# Side-chain replacements in a minibinder against a DUF1905 protein

The target is a DUF1905 domain-containing protein from Actinomycetota.

Target sequence: MSAAFTFTATVWLWNGDSAWHFISLPEDVADEIEAITHGHTRGFGSVPVEVRSADVTWKTSIFPDRKSGTYLLPLKKQVRQDLGGCEEDSRVTVTVRIREM

Starting binder sequence: RKLTKDDARIALMFLYAIAEQSEDKPDKAREAIQAVYDEVEKSGAEEIDFKDAIDILKRYFKKYGLDPEYLEKLLKQ

All structures and binding effects here were computed rather than measured, and may be mistaken.

## Candidate 1: E20R

E20, in the binder's first helix, hydrogen-bonded to target S61 and formed a salt bridge with target R99. Reversing its charge was predicted to leave the complex about as stable, so the starting design remained the reference. R20 lost those bonds and sat near the like-charged R99. A repulsion between binder R30 and target R42 also disappeared, perhaps offsetting the cost.

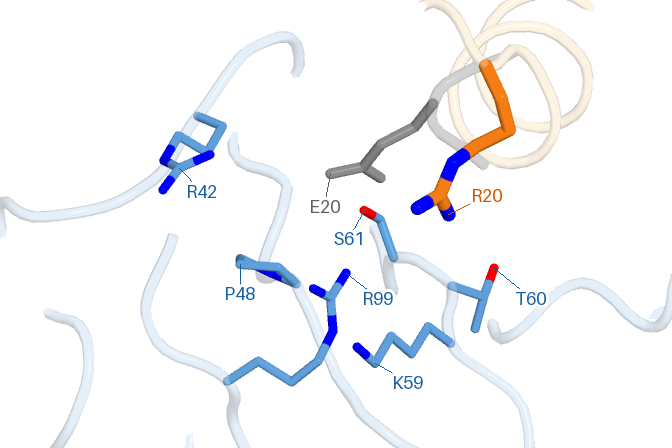
E20R near target R42, S61 and R99, with the old side chain gray, the new one orange and target residues blue. The close-ups each come from a single predicted structure, whose polar contacts are dashed; the text counts only contacts that most of the models share.

## Candidate 2: Q77F

The binder's last residue, Q77, made backbone hydrogen bonds with target K77 and R80. Phenylalanine there was predicted to destabilize the complex and was dropped. F77 lay against target K76 without those bonds, and several first-helix contacts shifted. The ring may have disturbed how the tail settled against this charged patch.

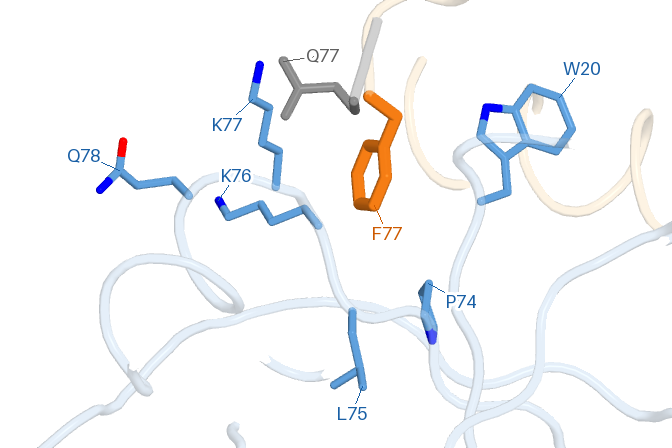
Q77F beside target K76 and K77.

## Candidate 3: D7E + M13G

In the binder's first helix, D7 made a backbone hydrogen bond to target W14, and M13 rested on target F44 and F63. Predicted to stabilize the complex, this pair became the reference. E7 kept the bond, while G13 only grazed the rings. Less bulk may have let the helix seat more comfortably, though neither replacement was tested alone.

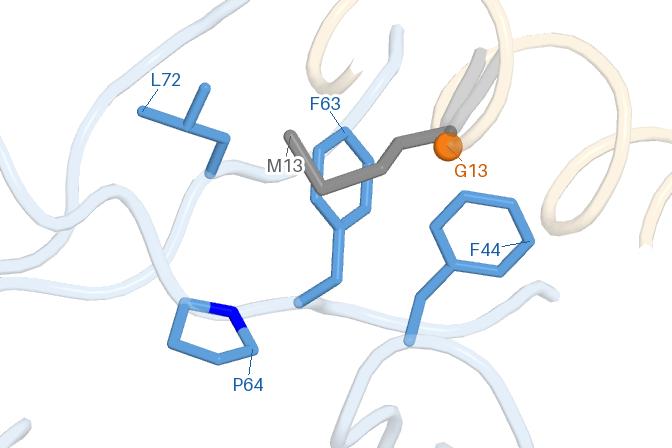
M13G facing target F44 and F63.

## Candidate 4: L12F

Binder L12, also in the first helix, leaned on F44 in a target loop. The replacement was predicted to stabilize the complex and was carried forward. F12 met the same partner, and binder F50 gained contact with target W20. An aromatic ring probably covered F44 better than leucine had.

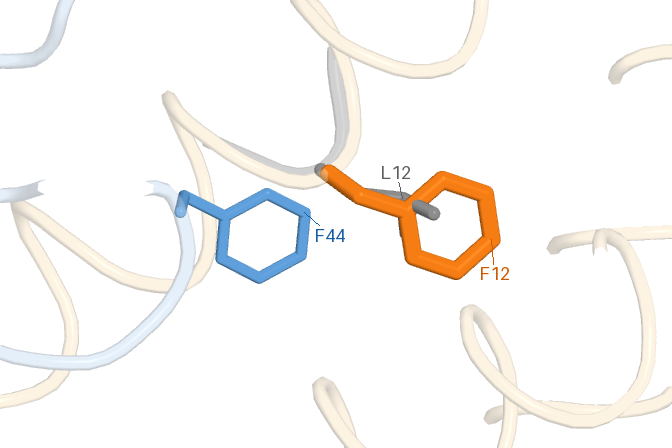
L12F against target F44.

## Candidate 5: D6W + F14I

Binder D6 brushed target R66 and K67, while F14, midway along the first helix, nestled among target W20, F22 and P74. The prediction was a strongly destabilized complex, and the reference stood. The candidate could not be placed reliably on the target, so its contacts were unknown. A shorter, branched isoleucine might have underfilled the aromatic pocket, but W6 could also have contributed.

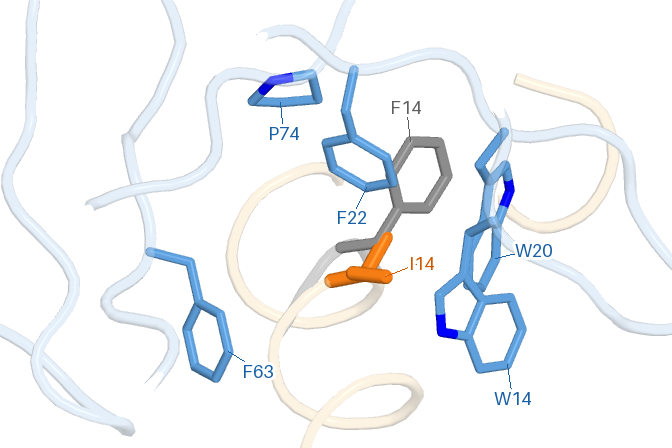
F14I among target W20, F22 and P74.

## Candidate 6: A17V + Q21E

Further along that helix, binder A17 touched target S61 and F63, and Q21 hydrogen-bonded to target K76 and the backbone of K59. Together the replacements were predicted to stabilize the complex, giving a new reference. V17 kept alanine's partners, and E21 formed a salt bridge with target K76. Fuller nonpolar packing, charge pairing or both could explain the gain.

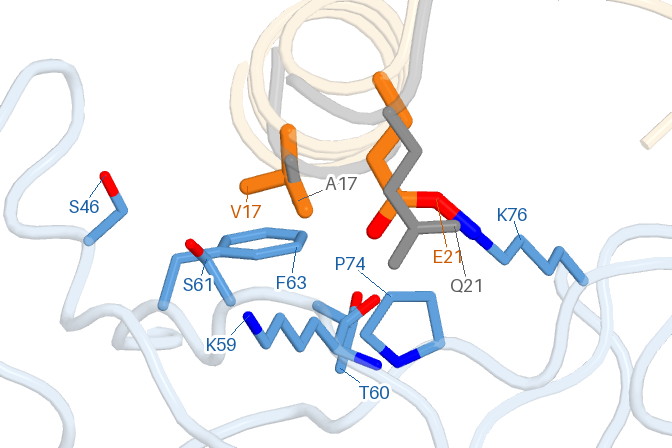
A17V + Q21E near target S61, F63 and K76.

## Candidate 7: R9W + I18M + E20D + K76S

In the first helix, binder R9 touched target F44 and hydrogen-bonded to the backbones of F44 and P64. Binder I18 rested on target P74 and K76, and E20 bonded to target R42, R99 and S61. Binder K76, in the fourth helix, hardly reached target K77.

This set was predicted to stabilize the complex, and all four replacements were kept. W9 packed against target F44 and R66, retaining the bond to P64. M18 kept its neighbors, D20 paired only with R42, and S76 stayed peripheral. Tryptophan's broad surface was a plausible contributor, but its share could not be separated.

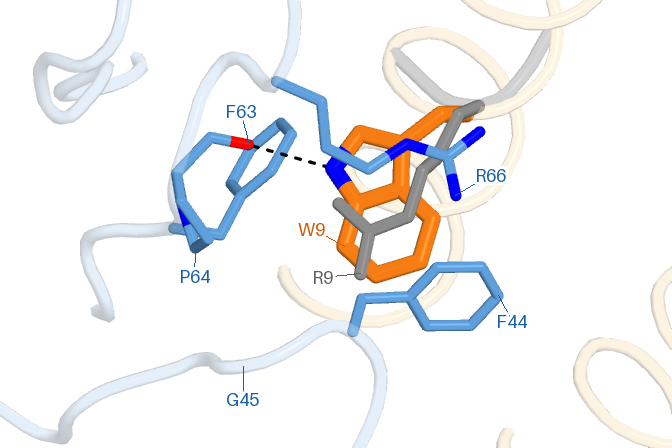
R9W beside target F44, P64 and R66.

## Candidate 8: F14L + L75A

Binder F14 occupied the pocket of target W20, F22 and P74. Binder L75, in the fourth helix, lay on W20 and made a backbone hydrogen bond to it. The pair was predicted to destabilize the complex and was set aside. L14 kept the same partners, while A75 made backbone bonds to target S18 and W20 but no longer packed there. Binder L15 also left W20, suggesting that this tryptophan had lost useful nonpolar cover.

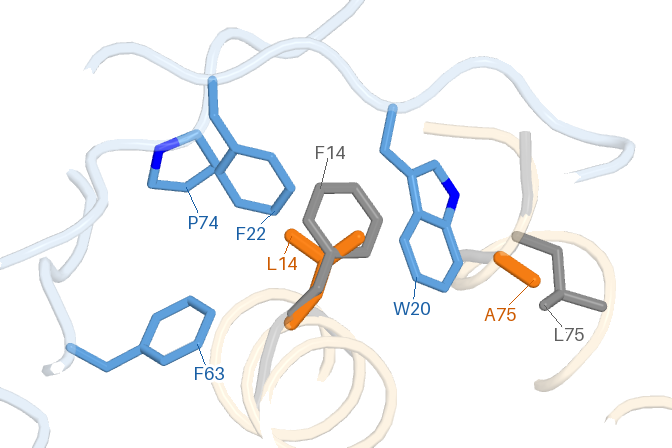
F14L + L75A around target W20, F22 and P74.

## Candidate 9: F12L + L15I + D20E + Q34D

Binder F12 and the second helix's Q34 both touched target F44. Binder L15 lay on target W20, and D20 paired with target R42. Predictions showed the combination strongly destabilizing the complex, so the reference was retained. L12, I15 and E20 kept their partners, but D34 scarcely reached F44. Undoing the favorable L12F probably cost something, and a carboxylate beside a nonpolar ring may have added to the loss.

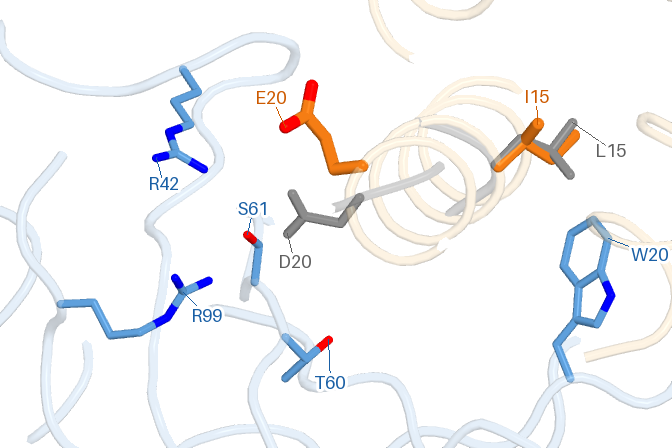
D20E + L15I near target R42 and W20.

## Candidate 10: L3I

L3, in the binder's opening strand, packed against target W14. Isoleucine was predicted to make little difference to stability and was not adopted. I3 touched the same ring, suggesting that this site accepted either branching pattern.

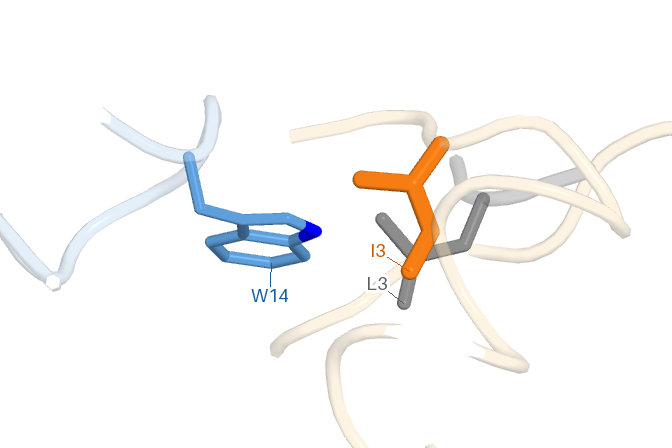
L3I against target W14.

## Candidate 11: F14L + Q77G

Binder F14 sat against target W20, F22 and P74, and the terminal Q77 made backbone bonds with target K77 and R80. This candidate was predicted to destabilize the complex severely and was discarded. L14 stayed in the pocket, but binder M18 lost target P74, and G77 kept only the bond to K77. A less well filled pocket and a floppier tail may both have mattered.

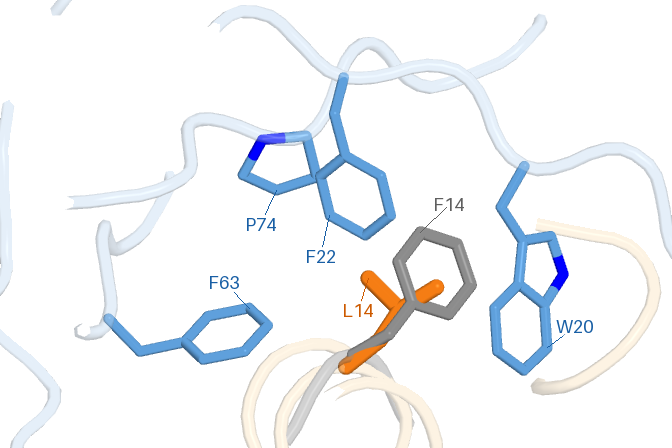
F14L among target W20, F22 and P74.

## Candidate 12: G13V + E21F

Binder G13 only skimmed target F44 and F63, and E21 had no consistent partner in the current reference. Enlarging both was predicted to destabilize the complex, and neither change was kept. V13 reached both rings, and F21 spread over target K59, T60, S61 and R99. However, binder V17 lost target F63, and binder Y16 lost its bond to the target G43 backbone. The added bulk may have displaced better contacts.

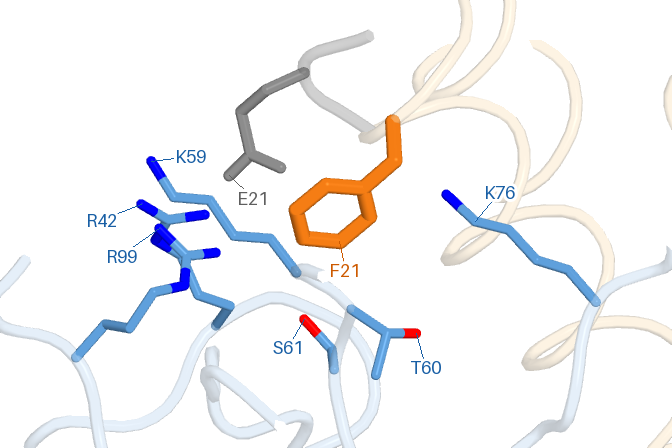
E21F over target K59, T60, S61 and R99.

## Candidate 13: E7D + D20R

Binder E7 was now only lightly touching target W14, while D20 formed a salt bridge with target R42. Predicted stability was essentially unchanged, as was the reference. D7 remained marginal, and R20 packed against R42 despite their matching charges. As in candidate 1, an acid at position 20 appeared dispensable.

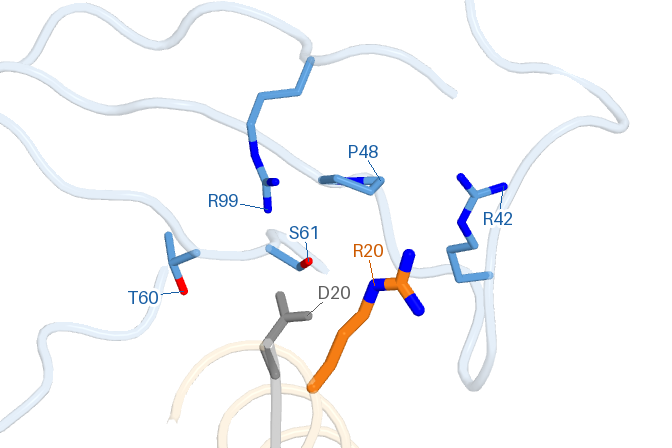
D20R beside target R42.

## Candidate 14: F50L

F50, in the binder's third helix, touched target W14, D17 and W20. Leucine was predicted neither to stabilize nor to destabilize the complex appreciably, and the reference kept F50. L50 reached only D17, so the lost aromatic contacts had apparently contributed little.

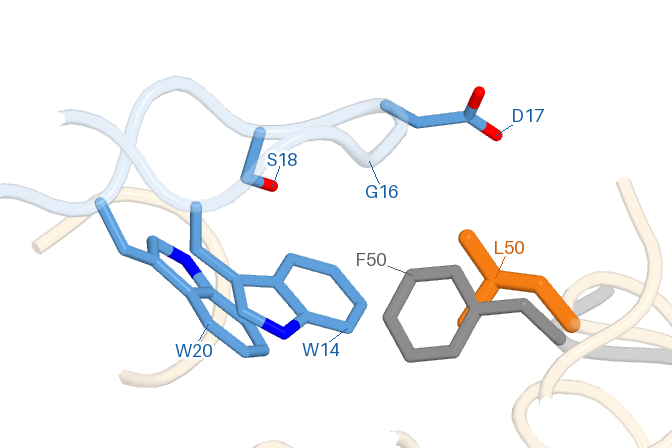
F50L near target W14, D17 and W20.

## Candidate 15: R1M + I10V + A11M + F50E

The binder's first residue, R1, hydrogen-bonded to the target N15 backbone. In the first helix, I10 touched target W14, F22 and L72, and A11 touched W14 and W20. Binder F50 lay on target W14, D17 and W20.

The predicted effect on stability was roughly neutral, and none was carried forward. M1 packed on target N15 and G16, V10 added target F63, and M11 kept alanine's partners. E50 hydrogen-bonded to target W14 and the D17 backbone, but sat near D17's negative charge. Gains and losses may have cancelled.

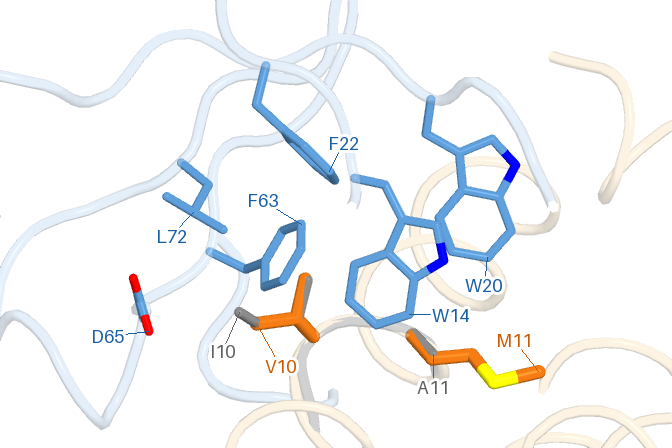
I10V + A11M among target W14, W20, F22, F63 and L72.

## Candidate 16: F12M + Q77H

Binder F12 covered target F44, and Q77 held target K77 and R80 through backbone bonds. These replacements were predicted to destabilize the complex, leaving the reference in place. M12 still touched F44, and H77 kept the bonds while adding contact with target K76. The contacts did not explain the loss, although removing the ring at position 12 was a reasonable suspect given candidate 4.

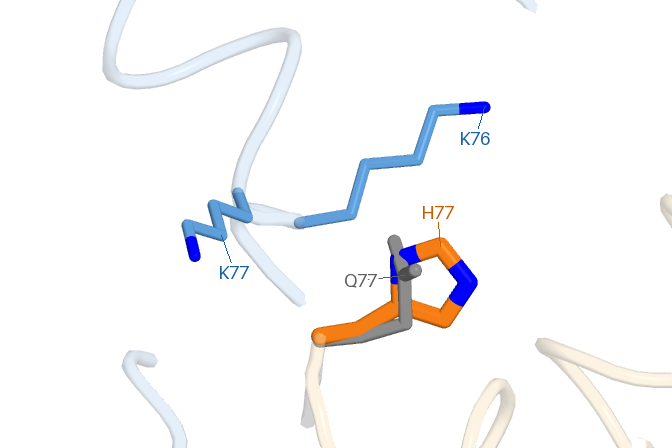
Q77H beside target K76 and K77.

## Candidate 17: A11M + A29Q

Binder A11 faced target W14 and W20, whereas A29, in the second helix, had no lasting target contact. The pair was predicted to stabilize the complex and became the reference. M11 packed against both tryptophans, and Q29 stayed clear of the target. Flexible methionine may have filled the space between the rings better. Still, it had brought no net gain in candidate 15, and an indirect effect of Q29 remained possible.

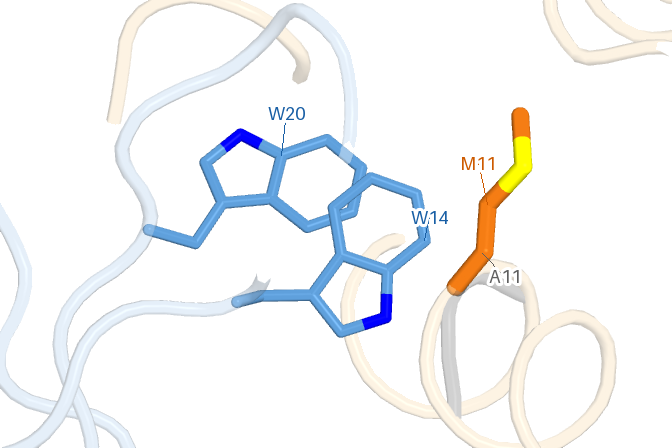
A11M against target W14 and W20.

## Candidate 18: M11F + F14V

Binder M11 lay against target W14 and W20, and F14 against target W20, F22 and P74. The changes were predicted to destabilize the complex and were not retained. F11 kept both tryptophans, but V14 traded P74 for target F63. Binder M18 also lost P74, and binder L75 lost its backbone bond to W20. A ring at position 11 apparently could not make up for one removed from position 14, and may itself have fitted poorly.

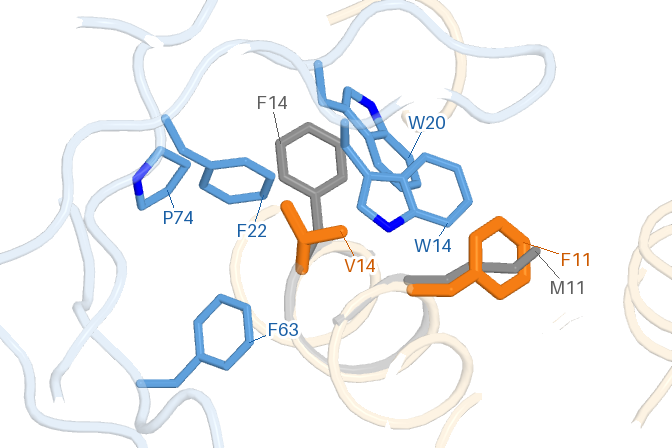
F14V + M11F among target W14, W20, F22, F63 and P74.

## Candidate 19: V17K + Q34M

Binder V17 packed against target S61 and F63, and Q34 against target F44. The predictions had this pair destabilizing the complex sharply, so the reference stayed. K17 hydrogen-bonded to S61 but left F63, while M34 still touched F44. Binder Y16 lost its bond to target G43. A long, charged lysine probably suited this partly nonpolar site poorly, though M34 was not tested separately.

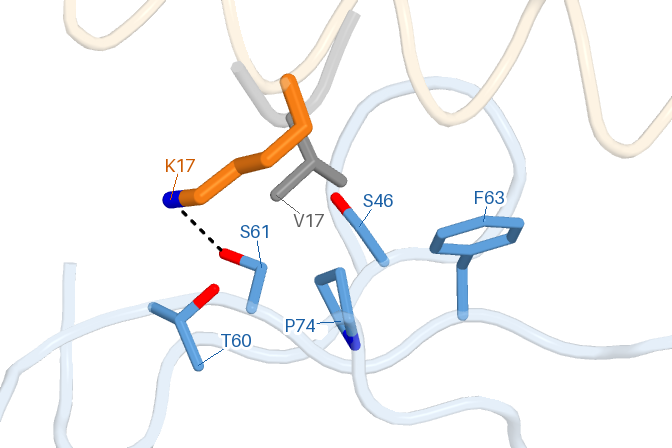
V17K near target S61 and F63.

## The final design

Candidate 17 was the best overall. It carried D7E + R9W + A11M + L12F + M13G + A17V + I18M + E20D + Q21E + A29Q + K76S and was predicted to form a far more stable complex than the starting design, with a confidently modelled interface.

Final binder sequence: RKLTKDEAWIMFGFLYVMADESEDKPDKQREAIQAVYDEVEKSGAEEIDFKDAIDILKRYFKKYGLDPEYLEKLLSQ

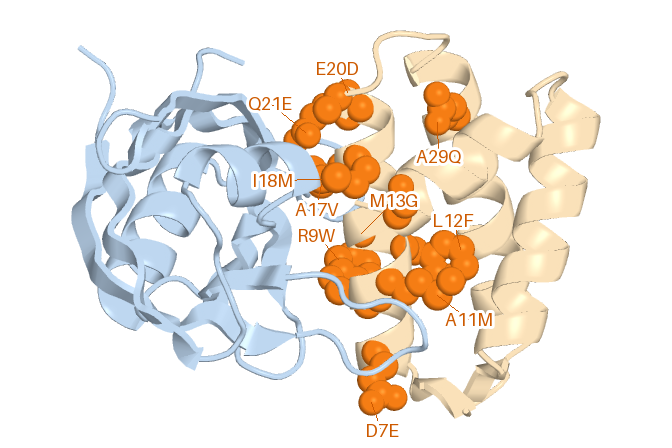
The final complex, with the target pale blue, the binder pale orange and side chains that differ from the start as orange spheres.

## What this target wants from a binder

The predictions favored a first helix that covered the target's exposed aromatic residues. Binder I10, M11, F14, L15 and M18 packed across target W14, W20, F22, L72 and P74, supported by binder L75. Every candidate that swapped F14 for a smaller aliphatic residue was predicted to be less stable, although each carried another replacement too.

Around target F44, the predictions favored aromatic side chains at binder positions 12 and, less certainly, 9. L12F was the only predicted gain traced to a single replacement. Facing target F63, the preferred designs had little bulk: glycine at binder position 13 and a compact, nonpolar valine at 17.

At the polar edges, they had binder E21 near target K76, and Q77 making backbone bonds to target K77 and R80. Binder positions 3, 20 and 50 tolerated the alternatives tried.

The predictions argued against removing the rings at binder positions 12 and 14 or replacing Q77. More tentatively, they disfavored added bulk at 13 and 21, alanine at 75, lysine at 17 and aspartate at 34.